# Designing a minibinder against a Micrococcales DUF4129 protein

The binder covered a largely hydrophobic surface of the target, a DUF4129 domain-containing protein from Micrococcales. This surface comprised a helix face carrying two aspartates, the loop leading into it, the edge of a neighbouring helix and the proline-rich N-terminus.

Target sequence, possibly a single domain: MPAPLPEAVADELTRLVRRWQALPLDQALSFSAPVRALAQQYAAARHPGIPLPDLGPAVLPDQLTVVLYDALAAGDVTPAAAHADLVGLRRTLSARPNAGSRPVE

Starting binder, 75 residues: SLKEKFRELVEELKERGEKGMDEVEEGLEEVVDSGGTPKEKMLRIAEVLEPMSEAVTAEVISVYVRNLQEEAENN

All structures here were computed, and every effect reflects a model's assessment of the interface rather than a measurement.

The binder made contact mainly through its third and fourth helices. In each round, a script made one or two substitutions in the best design so far.

## Round 1: K19E/E40D

The binder's K19 lay in a loop without stable target contact, while E40, in helix 3, only grazed the target's H47. Predicted binding was essentially unchanged. Neither new residue held a contact, which probably explains why even a charge reversal mattered little. The starting design stayed.

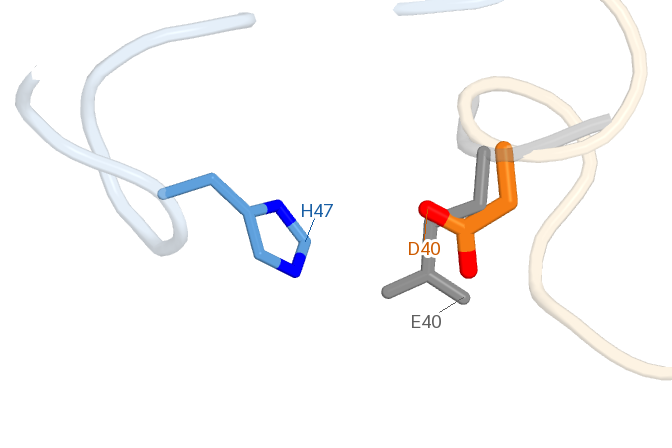
E40D beside the target's H47, with the old side chain in gray, the new one in orange and the target in blue. The close-ups each come from a single predicted structure, whose polar contacts are dashed; a bond that most other predictions lack is treated as absent in the text.

## Round 2: E54V/V65K

In helix 4, E54 brushed the target's L55 and G56, and V65 sat against its D62 and T65. The pair brought a large predicted loss and was dropped. The binder could not be placed reliably, leaving no new contacts to interpret. A long, charged lysine may have fitted poorly in valine's space despite the nearby aspartate, but E54V could also have contributed.

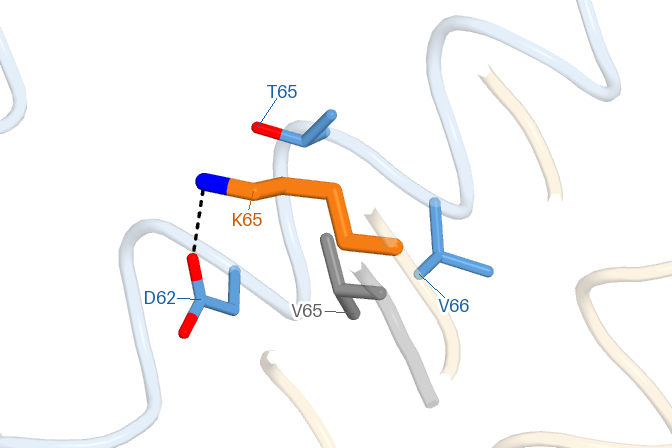
V65K with the target's D62, T65 and V66.

## Round 3: E40D

This time the binder's E40, in marginal contact with the target's H47, was shortened on its own. The prediction stayed about level, and the substitution was not kept. D40 had no lasting partner, suggesting that the glutamate's light touch had contributed little.

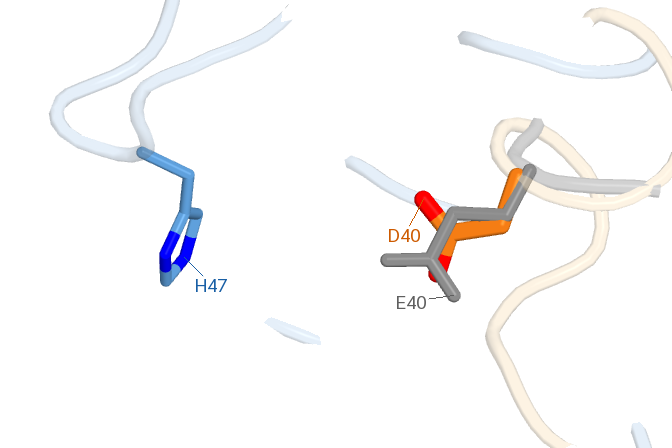
E40D near the target's H47.

## Round 4: I61M

I61, in binder helix 4, rested on the target's V59. Methionine was predicted to improve binding and was carried forward.

M61 still lay against V59, while the binder's E54 gained contacts with the target's G56 and A58, including a hydrogen bond to the latter's backbone. An unbranched, flexible hydrophobic side chain may have let the helix settle more comfortably.

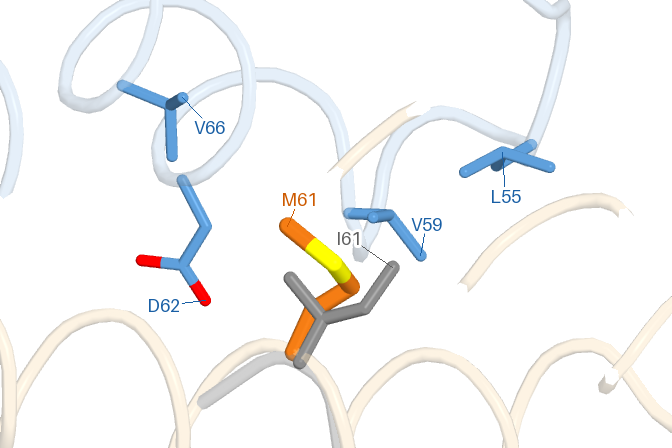
I61M with the target's L55, V59, D62 and V66.

## Round 5: K39Y

Near the start of helix 3, K39 contacted the target's A43 and V67 and hydrogen-bonded to the A43 backbone, while its own backbone bonded to the target's D70. The result was a predicted gain, so K39Y joined I61M.

Tyrosine gave up the bond to A43 but kept the one to D70, and it lay against the target's A43, H47, L52, V66, V67 and D70. The ring probably filled this mostly nonpolar patch better than a slender lysine. Elsewhere, the binder's E40 gained a hydrogen bond to the target's H47, while E54 lost its recently acquired one.

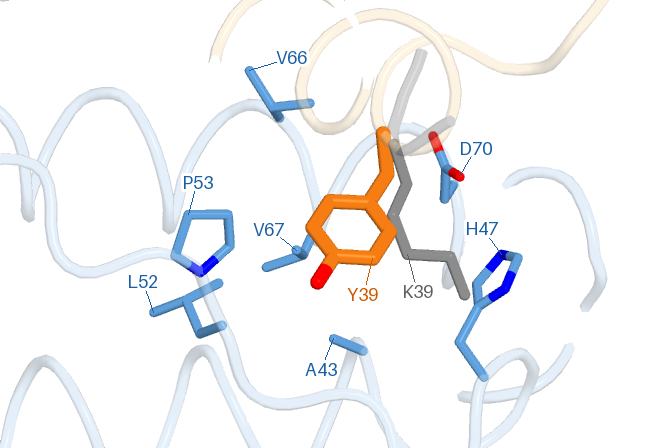
K39Y among the target's A43, H47, L52, V66, V67 and D70.

## Round 6: N75M

The binder's C-terminal residue, N75, leaned on the target's M1. Replacing it was predicted to impair binding, and asparagine stayed. M75 found no consistent contact. At a presumably mobile chain end, added hydrophobicity may have had no pocket to occupy.

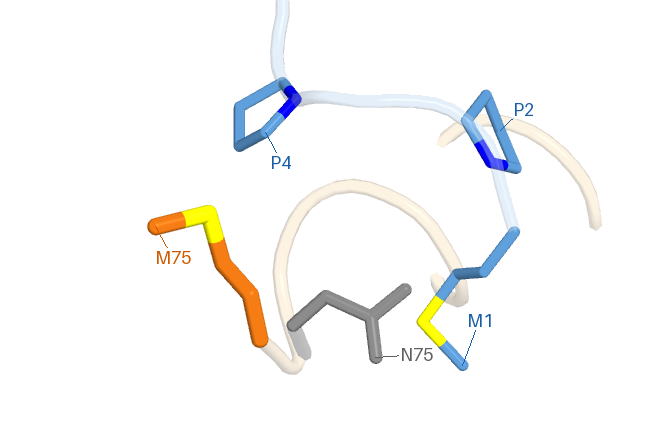
N75M near the target's M1, P2 and P4.

## Round 7: P38M/A72W

P38, at the start of helix 3, lightly touched the target's V66, Y69 and D70. A72, in helix 4, was tucked against the target's P2 and Y69. A large predicted loss ruled the pair out.

M38 met the target's Y69 and D70, bonding to D70 through its backbone, and W72 reached the target's P2, P4, L5, Y69 and L72. However, the binder's L68 came off the target's P2, and M61 lost a contact it had by then made with the target's L55. The added bulk may have displaced existing packing, though the two effects could not be separated.

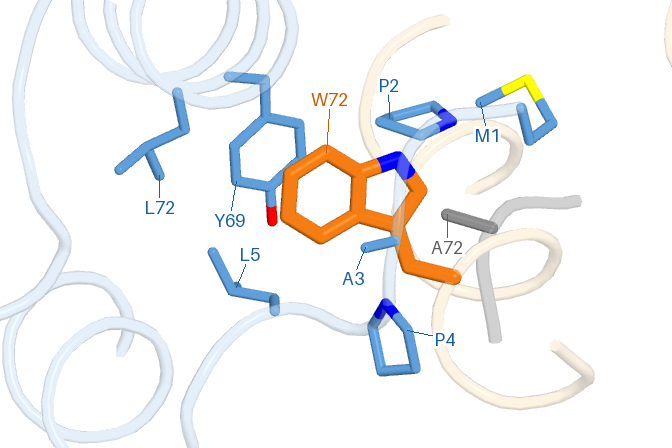
A72W with the target's P2, P4, L5, Y69 and L72.

## Round 8: E54D/L68P

Both positions were in helix 4, where E54 skimmed the target's L55, G56 and P57, and L68 pressed on its P2 and Y69. The combination was predicted to impair binding severely and was discarded.

D54 only grazed the target's L55, and P68 its A3. The binder's Y39 and Q69 also lost packing against the target's D70 and Y69, respectively. Proline is the likelier cause, since it removes leucine's reach and lacks the backbone NH that a helix needs, but it was not tested alone.

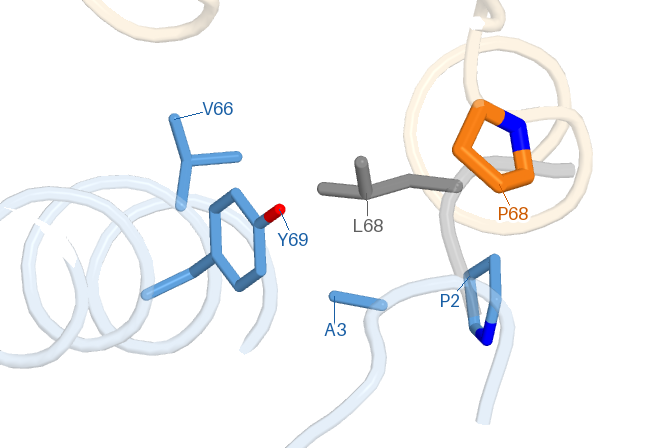
L68P with the target's P2, A3, V66 and Y69.

## Round 9: T37K/A46F

T37, in the loop before helix 3, hydrogen-bonded to the target's D70, while A46, within that helix, lay on the target's P53 and L55. This round gave a predicted loss, and neither substitution was kept.

K37 scarcely reached D70 despite their opposite charges. F46 added the target's V59 and Q63 to alanine's contacts, but the binder's Y39 and M42 lost the target's L52 and P53, respectively. The missing hydrogen bond, crowding by the ring, or both could have been responsible.

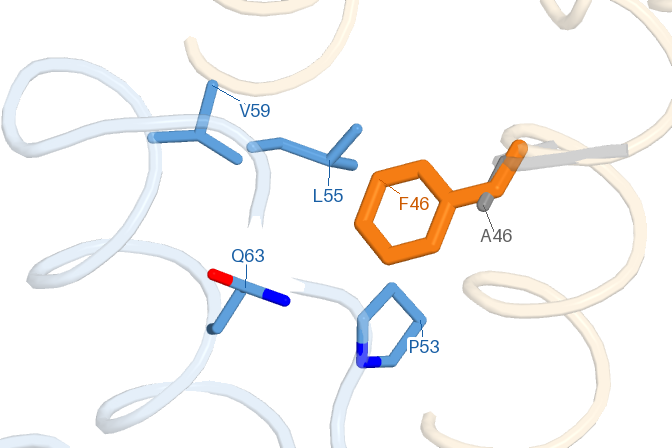
A46F with the target's P53, L55, V59 and Q63.

## Round 10: P38A/E71W

The binder's P38 sat loosely by the target's V66, Y69 and D70, and E71, late in helix 4, contacted the target's M1. The predicted loss was large, so both original residues remained.

A38 touched the target's Y69 and made a backbone hydrogen bond to D70, while W71 had no stable partner. The binder's Y39 bonded to the backbone of the target's I50 and P51, and its L68 and Q69 each lost packing. The interface apparently shifted, perhaps because proline had steadied the start of helix 3 or because tryptophan fitted poorly.

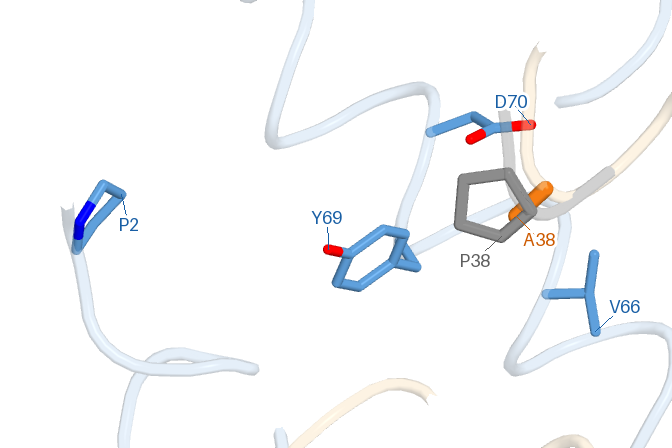
P38A with the target's P2, V66, Y69 and D70.

## Round 11: M61Q/E71A

In helix 4, M61 covered the target's L55 and V59, and E71 touched its M1. Together, the substitutions were predicted to impair binding and were set aside.

A71 still contacted M1, but Q61 only brushed the target's L55, V59 and D62, and the binder's A46 came away from the target's P53 and L55. This suggests, without isolating it, that a polar amide suited the hydrophobic patch less well than methionine.

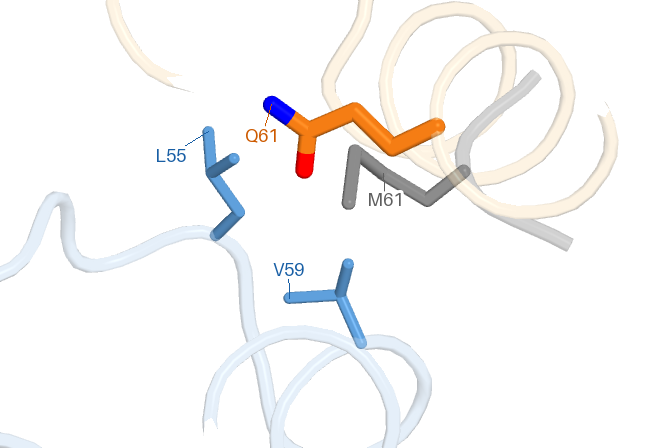
M61Q beside the target's L55 and V59.

## Round 12: M42L/N67T

M42, in helix 3, lay against the target's P53, Q63 and V66, whereas N67, in helix 4, had no regular target contact. A predicted gain made this the best design so far.

L42 kept Q63 and V66 but not P53, and T67 stayed off the interface. The binder's P38 gained packing against the target's Y69, while E40 lost its hydrogen bond to the target's H47. The more compact leucine may have seated helix 3 better, but the contacts offer no clear explanation, and N67T may have contributed.

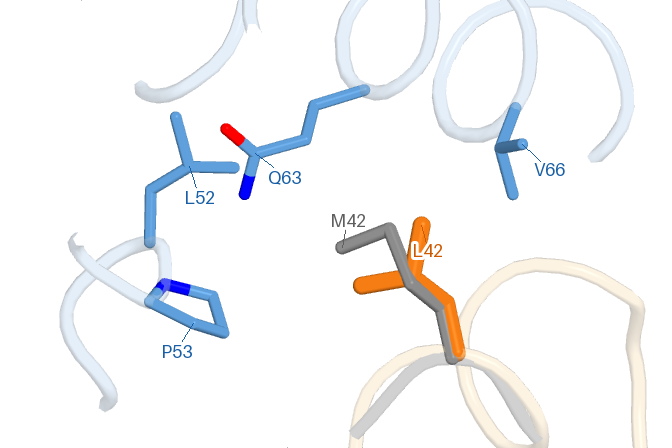
M42L with the target's L52, P53, Q63 and V66.

## Round 13: M61W/V65H

One turn apart in helix 4, M61 contacted the target's L55 and V59, and V65 its D62 and T65. The pair was predicted to impair binding greatly and was rejected. No trustworthy arrangement of the complex emerged. Two rings may have overfilled the middle of the interface. As in round 2, V65 was replaced alongside another residue, so its role remains an inference.

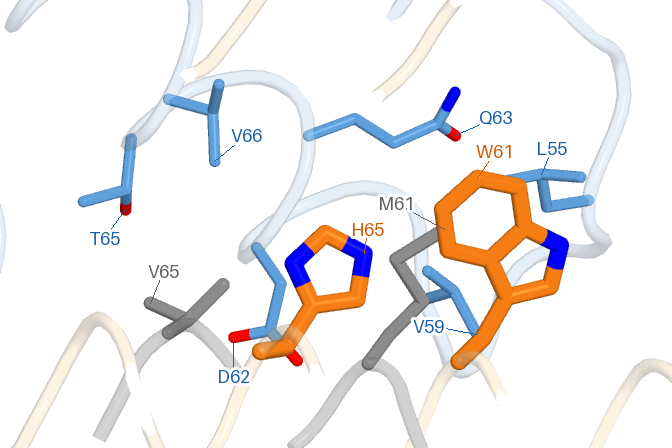
M61W/V65H with the target's L55, V59, D62, Q63, T65 and V66.

## Round 14: A72F

The binder's small A72 nestled against the target's P2 and Y69. Phenylalanine produced a large predicted loss, so alanine stayed.

F72 touched the target's P4 and Y69, but the binder's L68 lost its hold on both P2 and Y69. This single substitution supports the idea from round 7 that a large ring here pries neighbouring residues off the target.

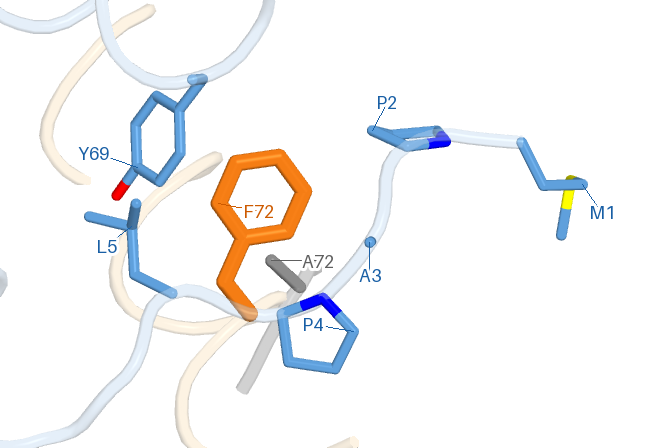
A72F with the target's P2, P4, L5 and Y69.

## Round 15: Y39E

The binder's Y39 spanned the target's A43, H47, L52, V66, V67 and D70. Glutamate was predicted to impair binding sharply and was not adopted.

E39 retained A43, H47, V67 and its backbone bond to D70, but lost L52 and V66 and brought a negative charge close to D70. Reduced nonpolar coverage and charge repulsion probably acted together.

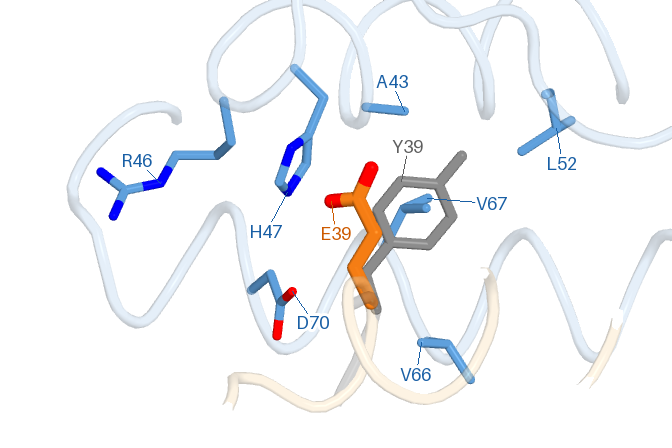
Y39E among the target's A43, H47, L52, V66, V67 and D70.

## Round 16: Q69F

Q69, in binder helix 4, lay against the target's Y69. The outcome was a large predicted loss, and glutamine was retained.

F69 contacted the target's L5 and T65 instead of the tyrosine. The binder's L68 lost the target's P2, and A72 lost the target's Y69. Again, aromatic bulk seemed to unsettle this end of the helix.

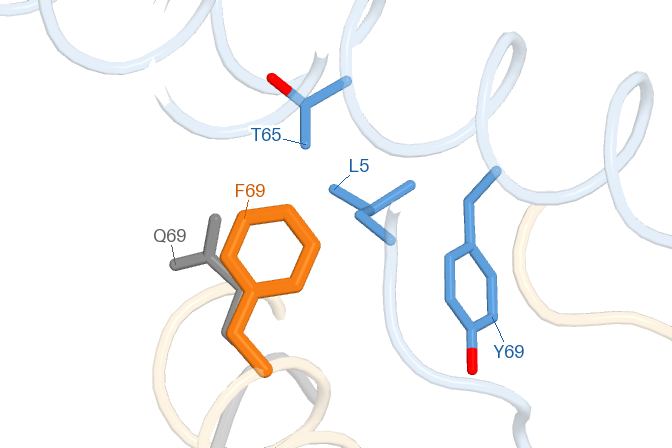
Q69F with the target's L5, T65 and Y69.

## The resulting design and the target's preferences

The best design overall carried K39Y/M42L/I61M/N67T, with a confidently modelled interface and a large predicted gain over the start.

Final sequence: SLKEKFRELVEELKERGEKGMDEVEEGLEEVVDSGGTPYEKLLRIAEVLEPMSEAVTAEVMSVYVRTLQEEAENN

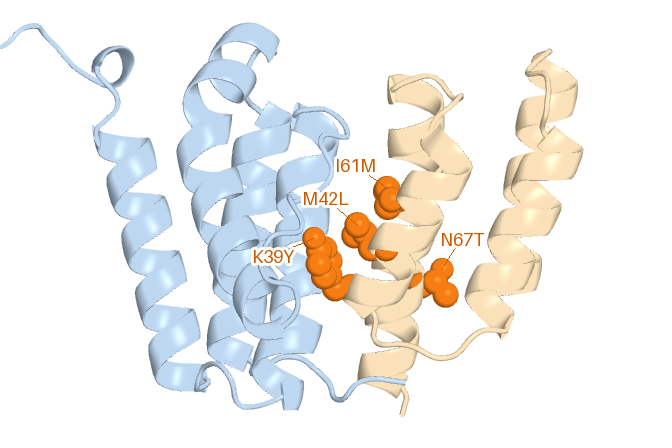
The final complex, with the target in pale blue, the binder in pale orange and the side chains of K39Y/M42L/I61M/N67T as orange spheres.

On the helix 3 side, the predictions favored tyrosine at binder position 39, covering the target's patch around H47, L52 and V67. They favored leucine at 42 against the target's Q63 and V66, although it was tested only with N67T. The best design also kept P38, a small A46 and the hydrogen bond from T37 to the target's D70.

Along helix 4, they favored a flexible, hydrophobic methionine at 61 over the target's L55 and V59, and apparently a compact valine at 65. The binder's L68, Q69 and A72 were best left in place around the target's P2 and Y69.

The predictions argued against glutamate at binder position 39, aromatic bulk at 69 or 72, and methionine at 75. Paired substitutions also cast doubt on proline at 68, glutamine or tryptophan at 61, and larger polar residues at 65. Overall, they favored side chains that fitted their own patch while leaving their neighbours' packing largely intact.